Antibody variants against a trigger factor C-terminal domain-containing protein

The target is a trigger factor C-terminal domain-containing protein from Candidatus Saccharibacteria. The site is a mostly helical surface, rich in acidic side chains, together with a loop at the end of the chain. The binder is an antibody Fv with a heavy chain (HC) and a light chain (LC), each numbered sequentially. All structures and binding effects here are computed predictions, not measurements.

Target sequence: MVEDETRTVSAGAQTASFEEPDLTGLTQDQLIDLFVNNLVEEKGQNISETEKQQIADDLKDAVMTEILMSLPDYLVNKINDSFENGTASEEMIESVVEESGIDASKIAEKVMIKFRDDYLNNKEEM

Starting design: VH: QVQLQESGPGLVKPSQTLSLTCSFSGFSYKEIPLAAGWIRQPSGKGLEWLAHIRVSGRKHYNPSLKSRLTISKDTSKNQVSLKITSVTAADTAVYFCAHFKPPASSFDYWGQGTLVTVSS VL: DIQMTQSTSSLSASVGDRVTITCRASQSINSYLNWYQQKPGKAVKLLIYYASNLQSGVPSRFSGSGSGTDYTLTISSLQQEDFATYFCQQGSLYPLTFGQGTKLEIK

A model of the two together, with the target as the first chain:
Amino acid sequence: MVEDETRTVSAGAQTASFEEPDLTGLTQDQLIDLFVNNLVEEKGQNISETEKQQIADDLKDAVMTEILMSLPDYLVNKINDSFENGTASEEMIESVVEESGIDASKIAEKVMIKFRDDYLNNKEEM
Amino acid sequence: QVQLQESGPGLVKPSQTLSLTCSFSGFSYKEIPLAAGWIRQPSGKGLEWLAHIRVSGRKHYNPSLKSRLTISKDTSKNQVSLKITSVTAADTAVYFCAHFKPPASSFDYWGQGTLVTVSS
Amino acid sequence: DIQMTQSTSSLSASVGDRVTITCRASQSINSYLNWYQQKPGKAVKLLIYYASNLQSGVPSRFSGSGSGTDYTLTISSLQQEDFATYFCQQGSLYPLTFGQGTKLEIK
């Protein structure tokens, strides 16, 4: 079965580490959730599942935003024109991203690496 | 040239529903993905977060207003809307819309605000 | 709910001074702390996000620091245009909450 093309990007292997879990069949949201779990454990933070979900939601939004910002100008213009004439929809935007041919997995990986660096470089509380 | 503009009724009677609209204009979609929240400020007081909607469409509400709040977005109109039911004088404030930007649930661009007065 | 406290409600300083504004959270917020500037009759501006990241277009004299529960906004050399009210805001846990504000007045 061919993997569905969605607004959510497939995050490939998350980081170069000793042993990675089997990524076959995981959605991008599941990969981000796994990445955030590992990141929180690495920093040694004791935070609630609700706070972890906030971190994961922020990362999911950051990935989506960067994918949208990576569109070629002509496709950005197409989206902007659709807003001006009132024809924009989530489905239209998703199809534009799909049409673009951008490497969504590479973009997601770059965003997640930057997010990890930012997260680990913040000071721990006492 | 990126602008957010609040639109609202100005005056609302107690117990009615307050409806607010935030219109995004003068933007490139690359700069402003449609994600926004609402913050209010009573005269001479601090800021109170009400609700926001993420790029994904996921919604978050201030529980202090319980189920009185409804946030939505209309992609075809490039708008984000807020409704507040059963208003009282305590809902009198300047209402701001602002673009929601992760990380840290920040708000990077704000409208100028619109005053809503709840009075008989 | 996470309460954000700005212990100083008003602060006076002269142009050229180094100014610090503090913000304390009632529990750890994991550097999910943002700083805003509000001037009368103007739209609110984001200055600092995620405790220490400078927002695009904000002068480099603004900086943020802190961790856990204690955060600071620093203006390294105060300018005439910096008189305003400054708010902190946490994004760690809903509901999102703001400090009461610190009004910075130029002597």

At the start, HC R54 forms salt bridges with target D58 and D61, HC R58 with target D57, and HC K30 with target D73. HC P33 and V55 rest against target T65 and M64, respectively. HC S105, LC Y94 and the backbone of LC G91 hydrogen-bond to target Q54. Each variant is built on, and compared with, the best design so far.

S to T at LC position 31 looks binding-neutral in the prediction. The serine, in CDR-L1, lies against target N122. Threonine keeps that contact and adds hydrogen bonds to target K43 and N122, which may do little more than replace bonds to water. The starting design stays.

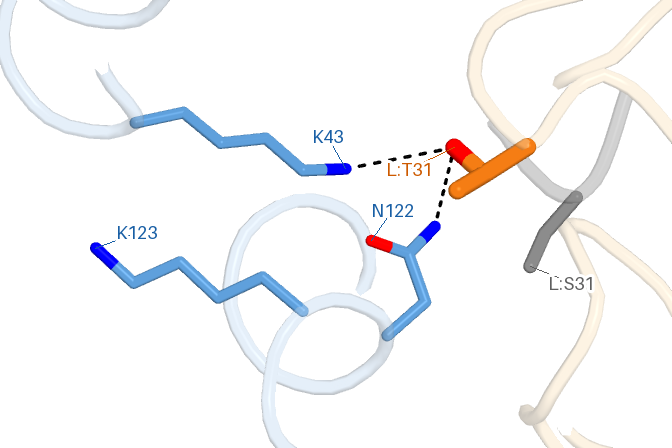
S to T at LC position 31 near target K43, N122 and K123, with the old side chain gray, the new one orange and target residues blue. Here and below, any dashes link polar atoms that lie close in one sampled model; the description keeps to bonds found in a majority of the models.

Swapped in together, N to R at LC position 30 and S to L at LC position 92 leave predicted binding about the same. Arginine trades a hydrogen bond to target Q45 for contact with target E124. In CDR-L3, leucine settles against target E51, which serine only grazes, while LC Y32 loses contact with target I55. These changes may offset one another, and the pair is not kept.

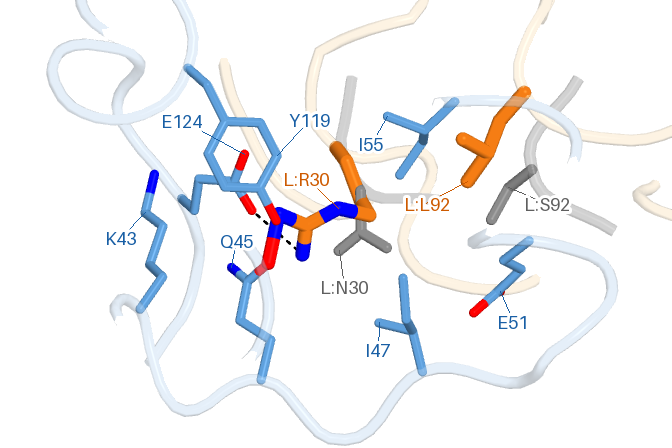
N to R at LC position 30 and S to L at LC position 92, near target Q45, E51, I55 and E124.

S to R at HC position 105, combined with S to L at LC position 92, enhances predicted affinity. In CDR-H3, serine's hydrogen bond to target Q54 gives way to salt bridges from arginine to target E51 and D58, and the leucine again meets E51. The binder shifts, losing the hydrogen bonds from HC K30 to target L71 and from LC G91 to target Q54. A long, positive side chain plausibly suits this acidic patch, but neither substitution is tested alone. Both are carried forward.

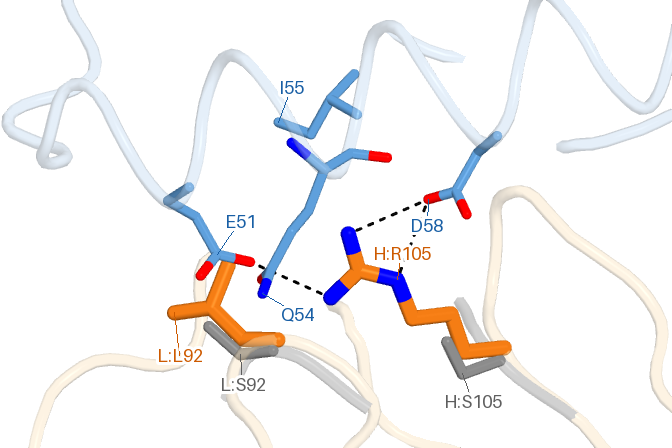
S to R at HC position 105 and S to L at LC position 92, near target E51, Q54 and D58, with the old binder laid onto the new pose.

Should the binder carry A to N at HC position 104, its affinity is expected to fall. This CDR-H3 alanine only brushes target E124, and asparagine finds no lasting partner. Contacts appear elsewhere, including an LC Y49 hydrogen bond to target D118, but HC R105 and LC L93 lose target E51, and LC Y94 loses target Q54. The larger, polar residue may disturb the loop. Alanine stays.

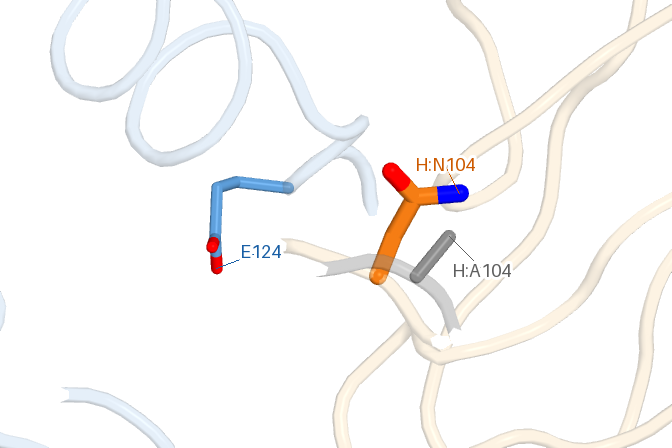
A to N at HC position 104, near target E124.

With R to H at HC position 54, predicted binding is greatly diminished. The CDR-H2 arginine pairs with target D58 and D61, whereas histidine is shorter and mostly uncharged. Loss of those salt bridges is a likely cause, though the variant cannot be placed reliably on the target. Arginine is retained.

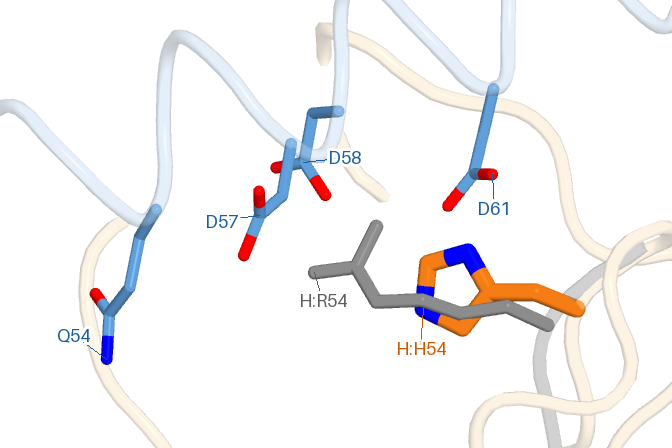
R to H at HC position 54, near target Q54, D57, D58 and D61.

In the modelled complex, the variant with S to N at LC position 31 binds about as favorably as the best design so far. Both residues touch and hydrogen-bond to target N122, with asparagine bonding to its backbone. HC T75 gains contact with target E84, while HC R105 loses its salt bridge to target E51. Small polar residues seem interchangeable here, and serine remains.

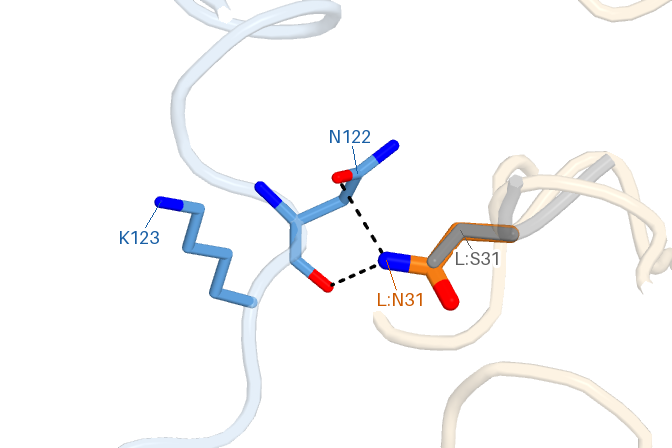
S to N at LC position 31, near target N122 and K123.

K to Y at HC position 101 seems to hurt predicted binding. Neither residue holds a steady contact with the target from this CDR-H3 position, so direct contacts do not explain the result. Nearby, HC P103 loses target F115 and HC R105 loses its salt bridge to target E51. An altered loop shape or the loss of positive charge could be responsible. Lysine is kept.

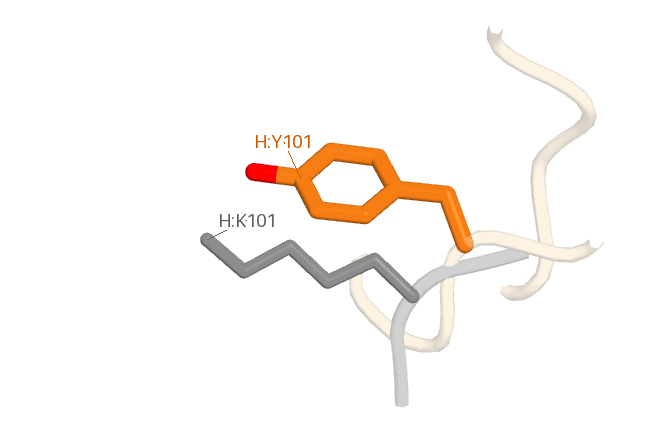
K to Y at HC position 101, with no target residue close enough to be drawn.

Introduced into the best design so far, R to I at HC position 105 and Y to R at LC position 49 severely impair predicted binding. Isoleucine cannot replace the arginine's salt bridges to target E51 and D58, while the framework tyrosine being replaced only skims target E125. The variant has no dependable binding geometry, and the two effects cannot be separated. Neither substitution is kept.

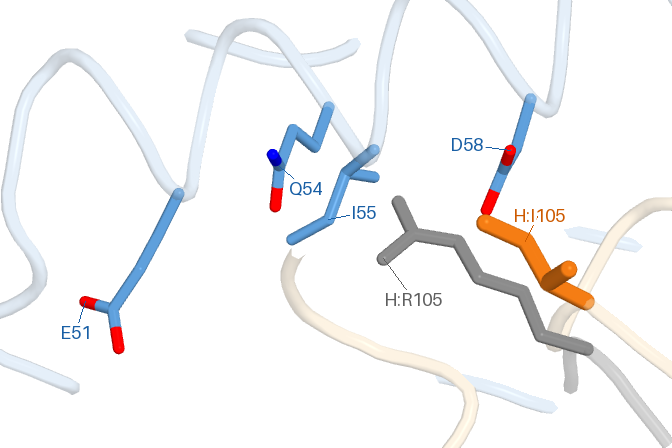
R to I at HC position 105, near target E51, Q54, I55 and D58.

The Y to N substitution at LC position 32 is roughly neutral for predicted affinity. The CDR-L1 tyrosine rests on target Y119, and asparagine makes no persistent contact. That aromatic contact therefore appears to contribute little. With nothing gained, tyrosine stays.

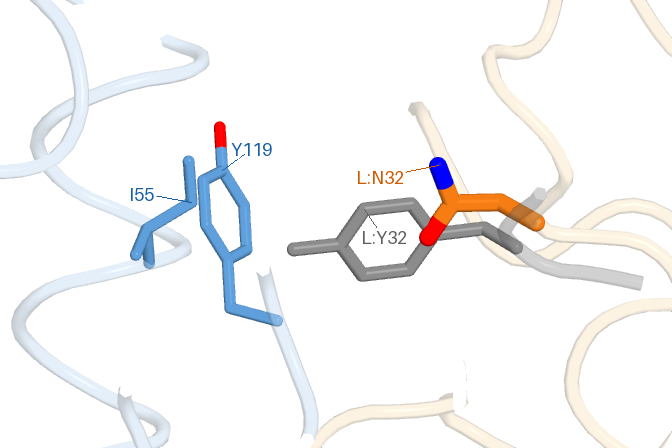
Y to N at LC position 32, near target I55 and Y119.

If the binder takes both R to Y at HC position 58 and N to Y at LC position 30, its affinity is expected to drop sharply. The CDR-H2 arginine forms a salt bridge with target D57, and the asparagine hydrogen-bonds to target Q45. The tyrosines remove a charge at one position and add bulk at the other. Either could matter, but the modelled placement is too uncertain to tell. The pair is dropped.

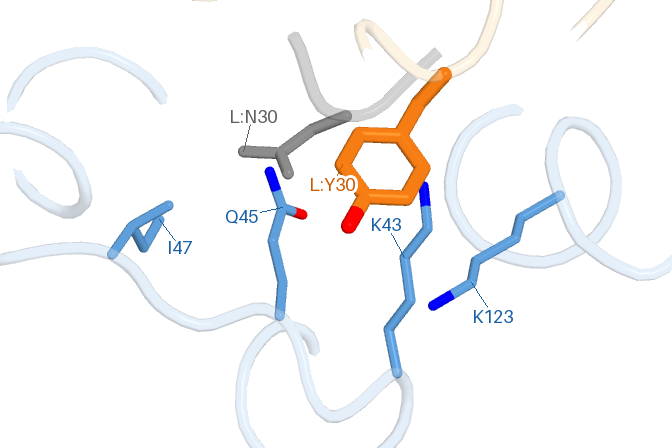
N to Y at LC position 30, near target K43, Q45, I47 and K123.

With R to H at HC position 54 and P to H at HC position 103, computed binding is much diminished. The pair removes the arginine that bridges target D58 and D61 and a CDR-H3 proline lying against target F115 and E124. No reliable arrangement of the complex emerges. Histidine at HC position 54 is already very costly alone, so this says little about the proline. Both original residues stay.

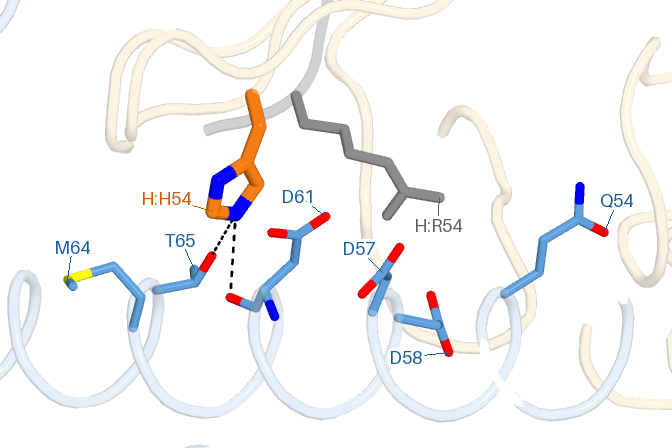
R to H at HC position 54, near target D57, D58, D61, M64 and T65.

As modelled, the variant with S to H at HC position 56 binds far more favorably than the best design so far. The CDR-H2 serine hardly reaches target D61 and F83. Histidine lies against target D57, K60 and M64, and hydrogen-bonds to D61 through both side chain and backbone. The binder shifts, adding hydrogen bonds from the HC V55 backbone to target D61 and from HC K73 to target N80 and E84. A polar ring that fills space along the helix seems to outweigh contacts lost at target E51 and F115. The substitution is carried forward.

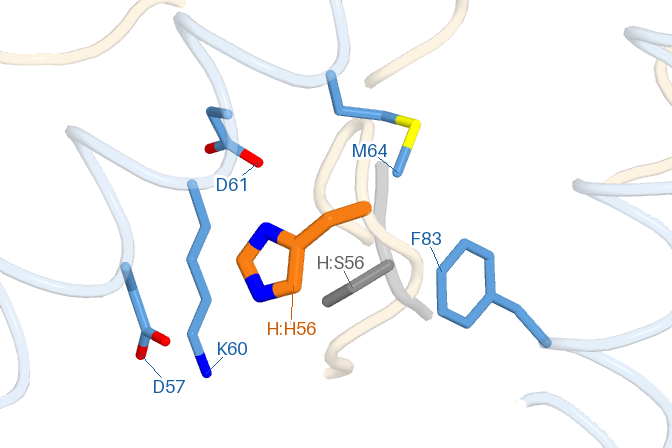
S to H at HC position 56, near target D57, K60, D61, M64 and F83.

R to S at HC position 54 looks very damaging to predicted binding. Serine scarcely reaches target D61, and the salt bridges to target D58 and D61 disappear. As the binder moves, HC V55 and H56 also lose their backbone hydrogen bonds to D61, and new contacts elsewhere do not compensate. Taken with the histidine result at this position, this suggests a need for arginine's charge and reach. Arginine stays.

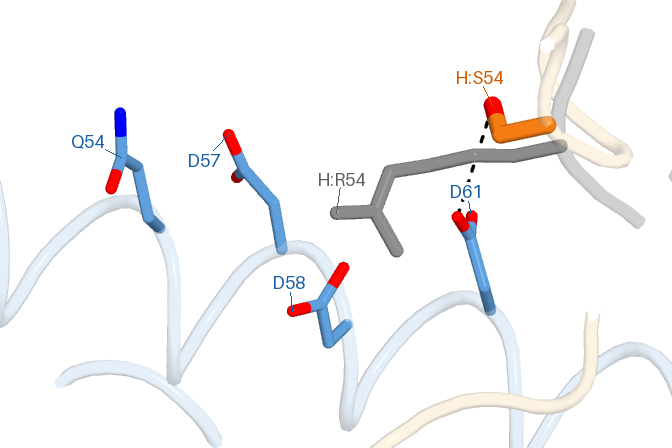
R to S at HC position 54, near target Q54, D57, D58 and D61.

Swapped into the best design so far, G to H at HC position 57 boosts predicted binding. The CDR-H2 glycine only grazes target F83, whereas histidine sits against target N80, F83 and E84 and hydrogen-bonds to N80. With the accompanying shift, HC T75 gains hydrogen bonds to target E84, HC K73 loses those to target N80 and E84, and LC N30 loses its bond to target E51. HC D74 also comes near the like-charged target E84. Fuller coverage of this neighboring helix probably outweighs those costs, and the histidine is carried forward.

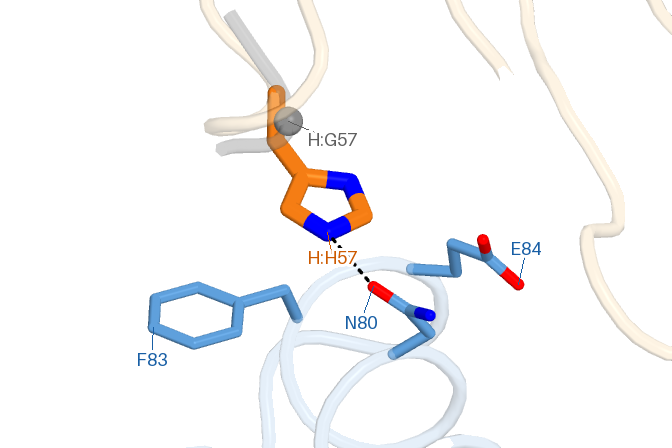
G to H at HC position 57, near target N80, F83 and E84.

Together, K to Y at HC position 30 and L to R at LC position 93 greatly reduce predicted affinity. In CDR-H1, lysine and tyrosine both make only glancing contact around target M69 and D73. In CDR-L3, arginine keeps leucine's contact with target E51 and adds a salt bridge. However, the binder shifts, and HC H57 loses its packing against target N80, as does HC K73 against target E84. That movement may explain the loss, though it cannot be assigned to either substitution. Neither is kept.

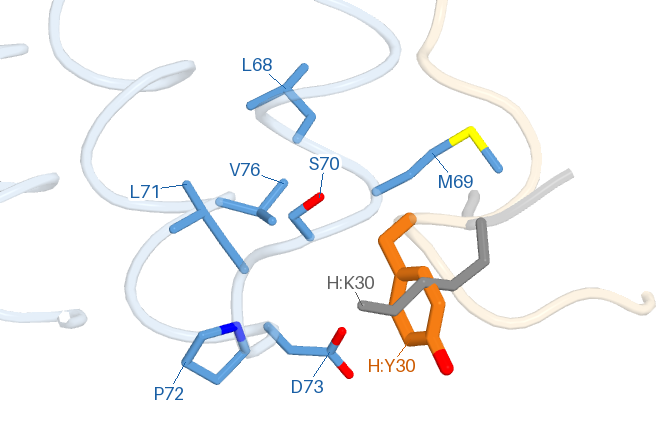
K to Y at HC position 30, near target M69, L71, D73 and V76.

Should the binder carry Y to P at HC position 29, its affinity is predicted to hold about steady. The CDR-H1 tyrosine hydrogen-bonds to target D73 and lies against target D73 and V76, while proline has no stable contact. The contacts do not explain why this costs so little. Tyrosine is retained.

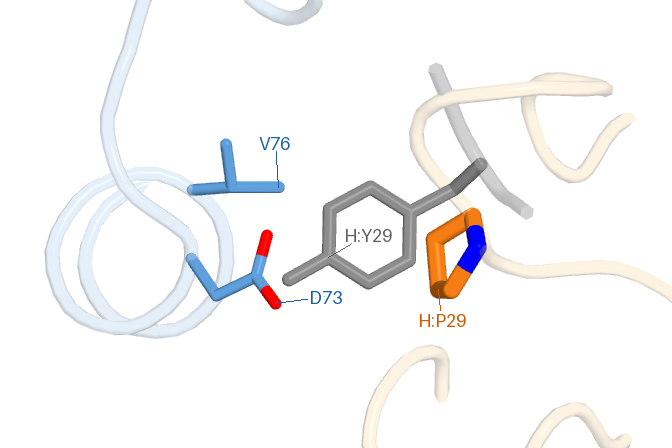
Y to P at HC position 29, near target D73 and V76.

The best design overall carries S to H at HC position 56, G to H at HC position 57, S to R at HC position 105 and S to L at LC position 92. It is predicted to bind far better than the start, and its interface is modelled with confidence.

Final design: VH: QVQLQESGPGLVKPSQTLSLTCSFSGFSYKEIPLAAGWIRQPSGKGLEWLAHIRVHHRKHYNPSLKSRLTISKDTSKNQVSLKITSVTAADTAVYFCAHFKPPARSFDYWGQGTLVTVSS VL: DIQMTQSTSSLSASVGDRVTITCRASQSINSYLNWYQQKPGKAVKLLIYYASNLQSGVPSRFSGSGSGTDYTLTISSLQQEDFATYFCQQGLLYPLTFGQGTKLEIK

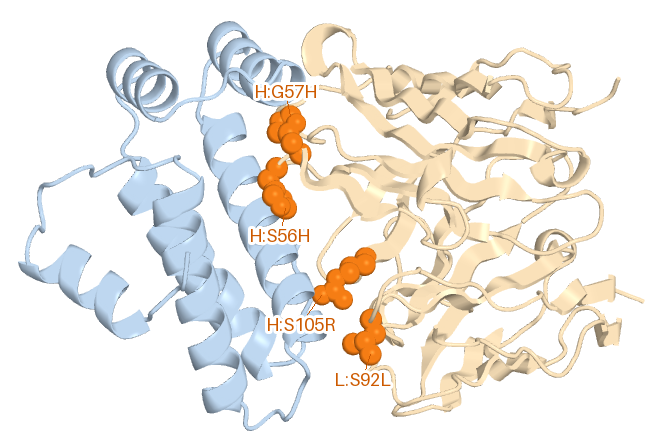
The whole final complex, with the target pale blue, the binder pale orange and the side chains that differ from the start as orange spheres.

The predictions favor a binder that meets this target's acidic helix with long, positive side chains and fills the adjoining space with polar rings. HC CDR-H2 carries the core: arginine at position 54 for target D58 and D61, histidine at 56 for the surface from target D57 to M64, and histidine at 57 for target N80, F83 and E84. HC R58 facing target D57, HC R105 facing target D58 and LC L92 against target E51 are also worth keeping, although their support comes only from paired substitutions.

LC positions 31 and 32 and HC position 29 tolerate the replacements tried, without gain. The predictions disfavor shorter, neutral residues at HC position 54, tyrosine at HC position 101 and asparagine at HC position 104. They also argue against accepting a new peripheral salt bridge when the same variant loosens the fit of CDR-H2.